User: An arginine stands out on a helix of the target, a CheY-like chemotaxis protein from Actinomycetes. How does this 77-residue minibinder meet it?

Target: MAVRCLIVDDSSRFIAAARGLLDGGAVSVVGAATTADDALQKIDELRPDVVLLDIDLGPESGFEVARRLGERVESERAGSERAGSEGAESERAGSGGAGGPRVILISARARADYEDLIAAVPVAGFLGKLELSPAAIIEMVSSC

Starting binder: SPLMSAAAIRRMVRSPPDDRELKQAIALAASMYTSEDDLRRFIDEVRRNVSDPDMLRWLRDLEEQFLREIREEEAAQ

Backbone model:
Amino acid sequence: MAVRCLIVDDSSRFIAAARGLLDGGAVSVVGAATTADDALQKIDELRPDVVLLDIDLGPESGFEVARRLGERVESERAGSERAGSEGAESERAGSGGAGGPRVILISARARADYEDLIAAVPVAGFLGKLELSPAAIIEMVSSC
Amino acid sequence: SPLMSAAAIRRMVRSPPDDRELKQAIALAASMYTSEDDLRRFIDEVRRNVSDPDMLRWLRDLEEQFLREIREEEAAQ
């Protein structure tokens, strides 16, 4: 099964180029978003496995989007535990939320510029934009 | 300063195993420039490392497309 990927970047040029590079094999690009609010809506609509999230979204920060996603996954888990009488073991399988996508931060800048900020958000990892490939995405989400 | 050095551009052109992968890498890198002058410099450096006529034609078309898009983005500010 192909890994279903959403691209979040405020550049239409980058989105088009990234689709050309990534889509068609082990990765399927199921959508794209240019703002934080559009990204959250598309995550709900498309239920991607992976979100490629640009740190620079113009007036918005990809770190803020990552935090909002983490908060949303936590809120969904708390609501599910309140409603269900069953054990929550199936919902707590690992560090990522069972209902949320894996997030990979992307940037034109080096990881070293963001080391502390990356560590503070609930993401699977970081890839430089020039290092994007289907294999790099698969490796990053498989290592968890 | 430029996104890619001349040496990095040369490595990119020589690394991919086929023309399709090379075009994808060039388009990705080109998509990240937001200045007409920087994009022209990038494409000129790629052009210095390519001799295939089909690739040169493709580079010309890519540059025209992205220059147009940069100008449209600047006009929208």

Model: Everything here, from structures to binding effects, is computed and has not been checked by experiment. That arginine, the target's R13, forms a salt bridge with the binder's E73 and a hydrogen bond with its Y33 backbone, and touches binder residues S31, F66, E69 and I70. The binder's helix 2 lays L28 and M32 across a largely nonpolar patch around the target's F14, A17 and L130.

User: What does A to M at binder position 29 do?

Model: Predicted affinity decreases sharply. A29, in helix 2, only grazes the target's L130. Methionine rests against it, but the binder's M32 loses the target's A108, so the extra bulk may disturb neighboring packing.

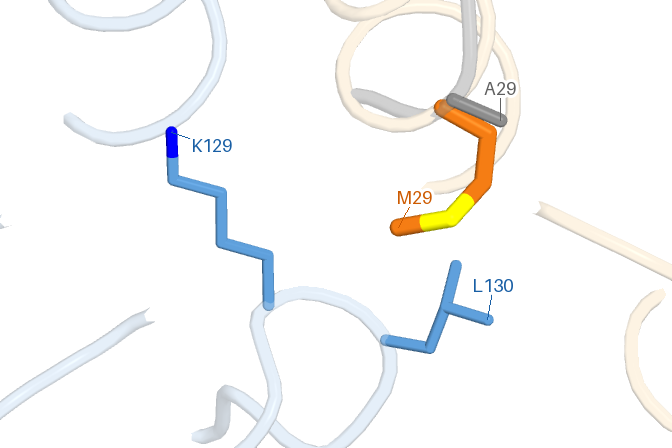
A to M at position 29 near target K129 and L130, with the old side chain gray, the new one orange and target residues blue. In every panel, a dashed line is a polar contact in that particular model; the description keeps to bonds found in a majority of the models.

User: And A to G at the same position?

Model: This is also predicted to diminish binding greatly, and the mutant has no reliable placement on the target. Glycine tends to loosen helices, so the position probably suits a small residue that supports the helix. A29 stays.

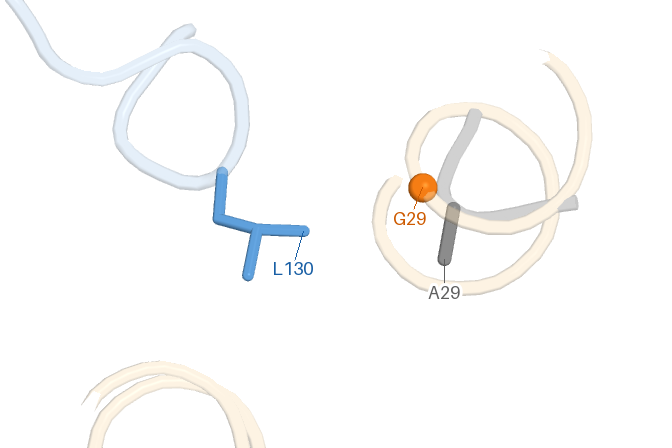
A to G at position 29 beside target L130.

User: What about L to Q at position 3, F to Q at 66 and E to Q at 73 together?

Model: Predicted affinity decreases steeply. The binder's loop residue 3 loses its faint touch on the target's A108. In helix 4, Q66 hydrogen-bonds to R13 where phenylalanine lay against it, and neutral Q73 touches R13 without a salt bridge. The binder's A30 gains a backbone hydrogen bond to R13 too. The new bonds apparently cannot offset the losses, though no single substitution can be blamed.

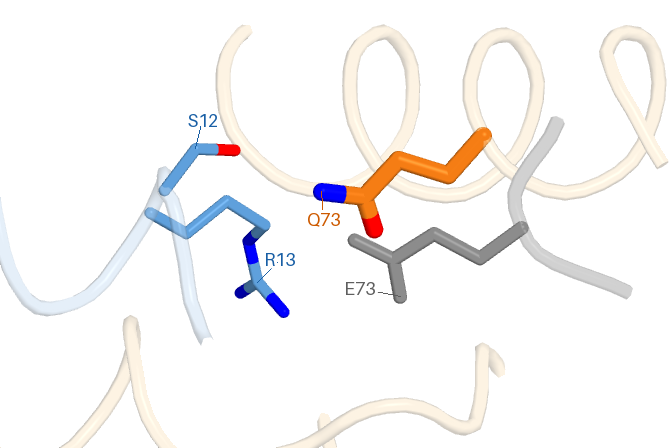
E to Q at position 73 with target S12 and R13.

User: How does the mutant with Q to L at position 24, T to E at 34 and E to W at 73 fare?

Model: It is predicted to diminish binding severely. No dependable bound arrangement emerges, so its contacts are unknown. Leucine cannot make Q24's hydrogen bond to the target's G20 backbone, tryptophan cannot form the salt bridge, and glutamate adds charge to a loop that skims R13. Any of these could contribute.

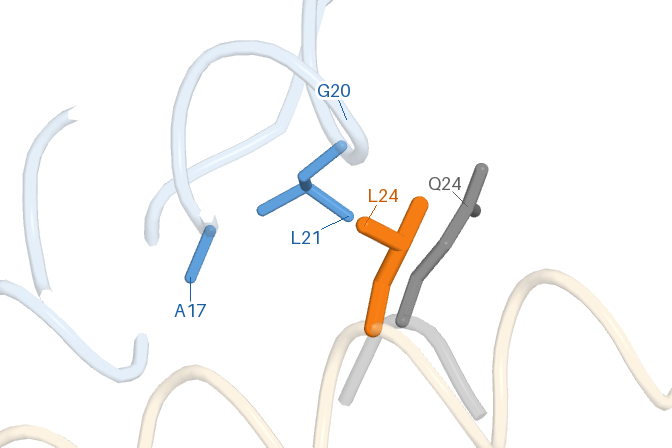
Q to L at position 24, overlaid on the earlier design's pose, with target A17, G20 and L21.

User: What happens with M to L at position 4?

Model: Predicted affinity is essentially unchanged. Either side chain in this binder loop leans on the target's L130, suggesting that both supply enough nonpolar surface. The starting design remains the baseline.

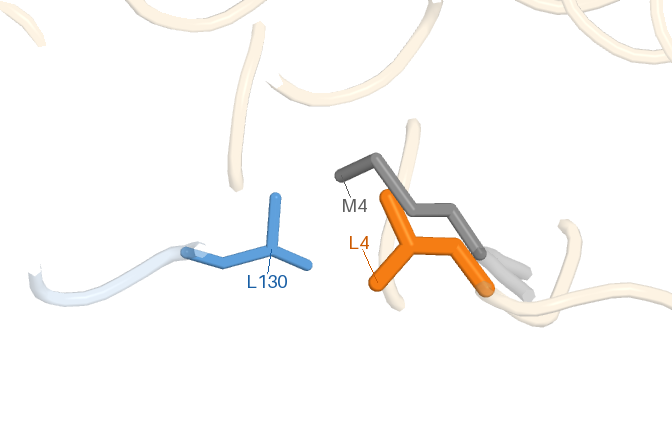
M to L at position 4 beside target L130.

User: And Q to K at position 24?

Model: This substitution is predicted to boost binding. Glutamine in helix 2 hydrogen-bonds to the target's G20 backbone and touches L21. Lysine gives up that bond and lies against both residues, perhaps covering them with its long hydrocarbon stem while its charge stays in water. K24 joins the baseline.

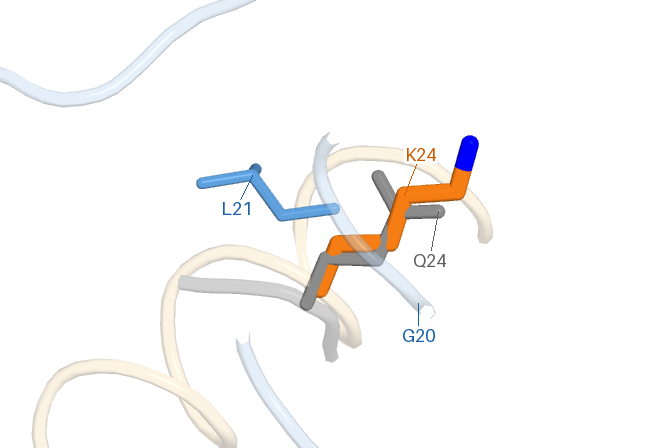
Q to K at position 24 with target G20 and L21.

User: What comes of L to R at position 28, E to R at 69 and E to K at 73?

Model: Predicted affinity decreases drastically, and the binder's placement becomes uncertain. L28 normally covers the target's F14, A17, A18 and L21, an unwelcoming spot for a charge. The other substitutions replace acids beside R13 with positive groups that could repel it. These possible costs cannot be separated.

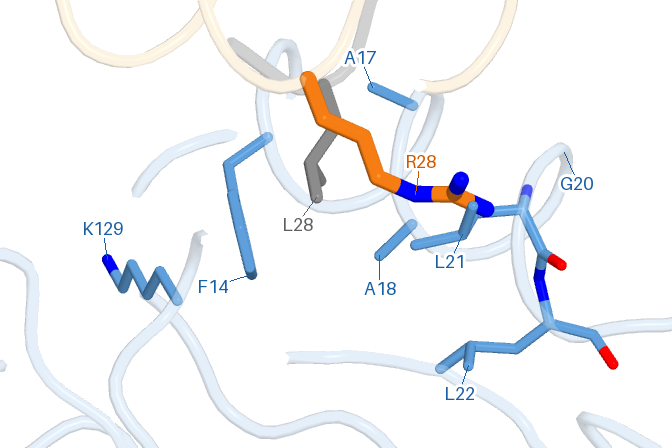
L to R at position 28, overlaid on the earlier design's pose, with target F14, A17, A18, G20, L21, L22 and K129.

User: What does E to S at position 73 do alone?

Model: It is predicted to diminish binding. Serine is short and uncharged, and keeps no lasting contact with the target. Since nothing else is substituted, the missing salt bridge to R13 is the likely cause.

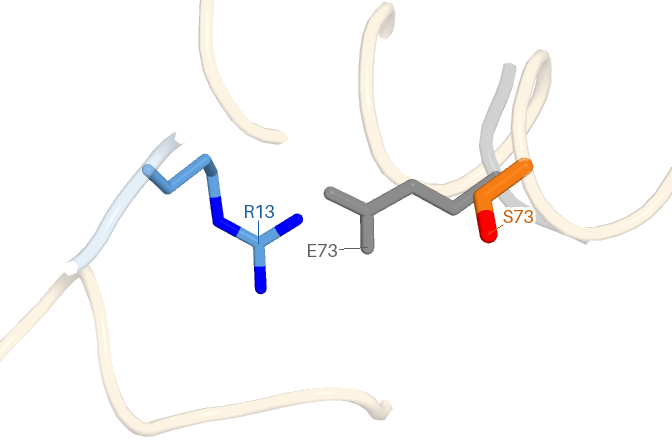
E to S at position 73 near target R13.

User: And E to D there?

Model: Predicted affinity holds about level. Aspartate is shorter than glutamate but still forms the salt bridge with R13, so charge seems to matter more than exact length. The baseline keeps E73.

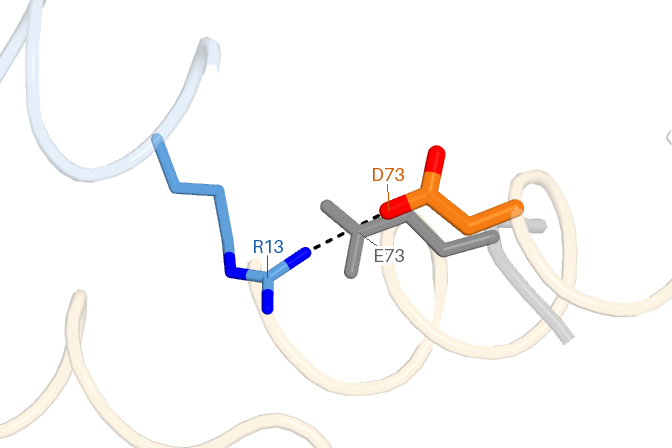
E to D at position 73 near target R13.

User: How about A to H at position 25?

Model: Predicted affinity increases. Alanine at this helix 2 position makes no consistent contact, whereas the histidine ring reaches the target's L21. It plausibly extends the covered nonpolar surface next to the binder's K24. H25 is carried forward.

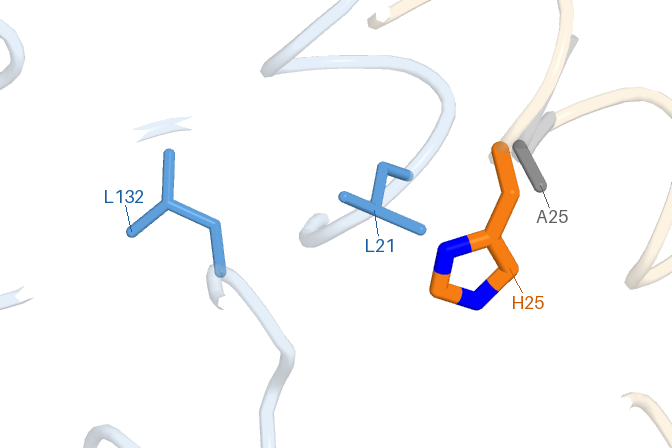
A to H at position 25 with target L21 and L132.

User: What follows from K to Q at position 24, L to M at 28 and E to G at 73?

Model: Together they are predicted to diminish binding substantially. Q24 regains its hydrogen bond to G20 and M28 touches the same target residues as leucine, but G73 loses the salt bridge. The binder's H25 also leaves L21, and its M32 leaves F14. Undoing the lysine gain and removing the acid could explain the result, so methionine's own effect is unknown.

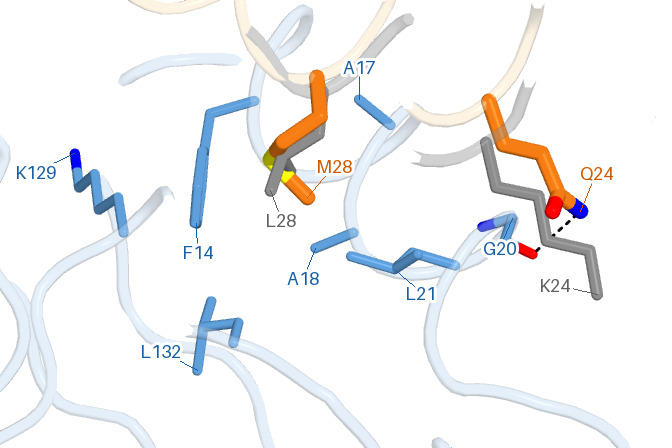
L to M at position 28 and K to Q at 24, with target F14, A17, A18, G20, L21, K129 and L132.

User: And L to V at position 28, M to L at 32 and L to F at 56?

Model: This combination is predicted to boost binding. V28 retains the target's F14, A17 and L21 but loses A18, while L32 retains F14, K129 and L130 but loses A108. The binder's S31 now touches F14. Position 56, in helix 4, has no regular target contact with either side chain. More compact residues might seat helix 2 better, but the contacts do not settle which substitution helps. All three enter the baseline.

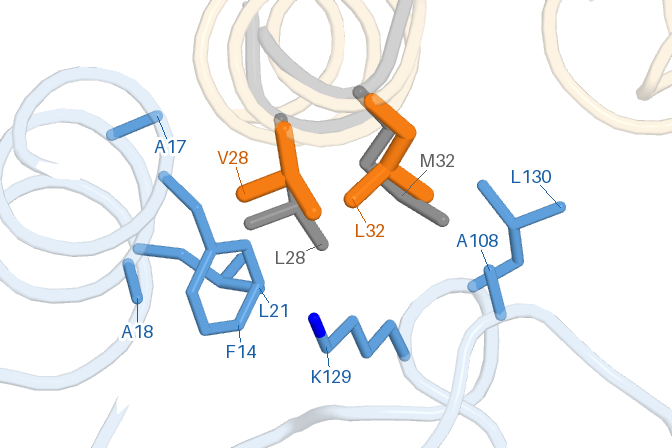
L to V at position 28 and M to L at 32, with target F14, A17, A18, L21, A108, K129 and L130.

User: What does F to Y at position 66 do?

Model: Predicted affinity stays much the same. Either ring lies against R13, a common pairing of aromatics with arginine. The binder's S31 loses a backbone hydrogen bond to R13 without an evident net cost. F66 stays.

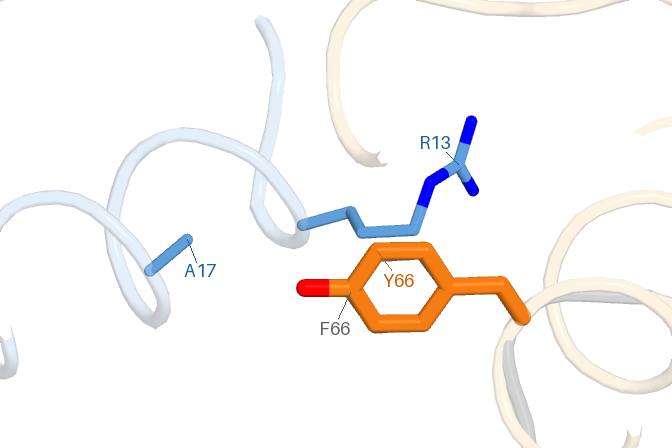
F to Y at position 66 with target R13 and A17.

User: What about E to D at position 69?

Model: It is predicted to leave binding about where it is. Both acids touch R13 from helix 4 without a salt bridge, so the shorter one apparently serves equally well. The baseline keeps E69.

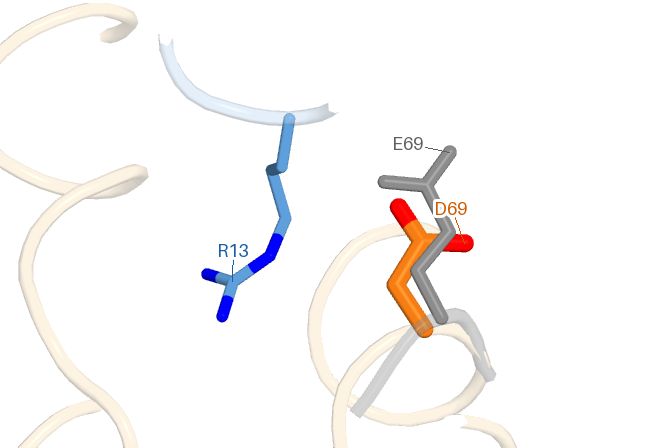
E to D at position 69 beside target R13.

User: And Y to F at position 33?

Model: Predicted affinity decreases. This loop residue hydrogen-bonds to R13 through its backbone in both versions, so the contacts do not explain the drop. The hydroxyl might help support the binder's own shape. Y33 is retained.

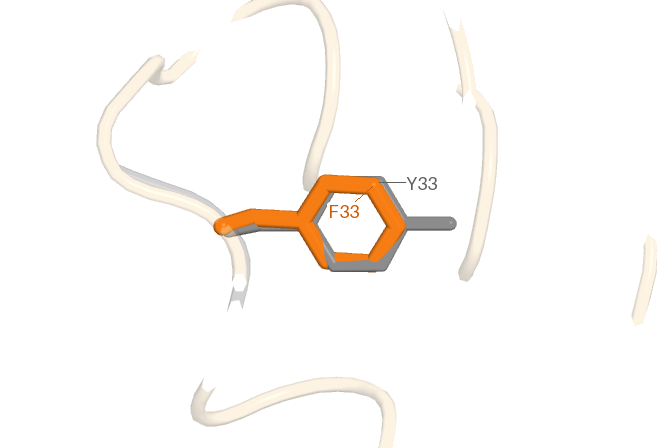
Y to F at position 33, with no target residue close enough to be drawn.

User: What happens with T to I at position 34?

Model: Predicted affinity shows no real change. Both side chains merely brush R13 from the loop, probably too lightly for their difference in polarity to matter. T34 stays.

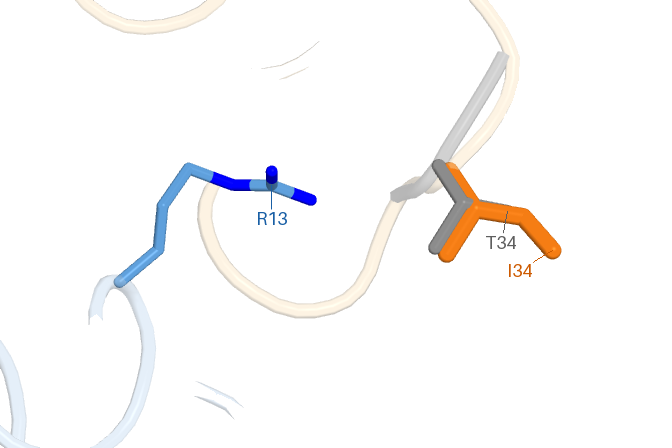
T to I at position 34 near target R13.

User: Which design comes out best overall?

Model: The baseline carrying K24, H25, V28, L32 and F56. Its predicted affinity is far higher than the starting design's, and its interface is modeled with confidence.

Final binder: SPLMSAAAIRRMVRSPPDDRELKKHIAVAASLYTSEDDLRRFIDEVRRNVSDPDMFRWLRDLEEQFLREIREEEAAQ

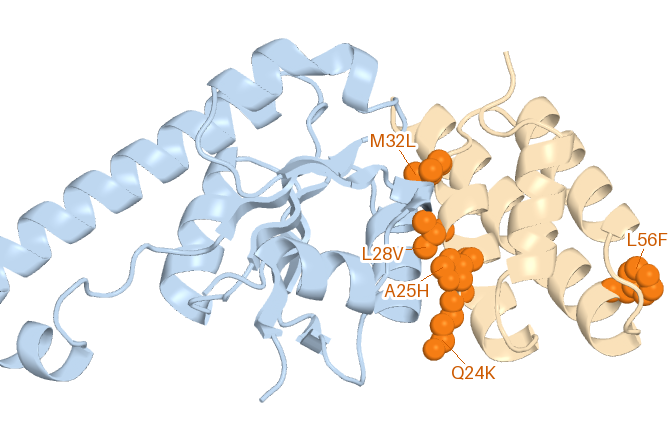
The whole final complex, with the target pale blue, the binder pale orange and side chains that differ from the start as orange spheres.

User: So what does this target want from a binder?

Model: The predictions favor an acid, glutamate or aspartate, at binder position 73 to pair with the target's R13. Around that arginine, either acid fits at 69 and either tested aromatic at 66, while the backbones of binder residues S31 and Y33 supply hydrogen bonds. Tyrosine is preferred over phenylalanine at 33.

On the target's patch of F14, A17, L21 and L130, they favor compact nonpolar side chains at binder positions 28 and 32, although V28 and L32 are supported only as a set with F56. Lysine at 24 and histidine at 25 extend coverage around the target's L21, and methionine or leucine at 4 suits its L130.

They argue against removing the acid at 73 or replacing A29 with glycine or methionine. Positive charge facing R13 or the nonpolar patch also looks risky, though that evidence comes only from combined substitutions.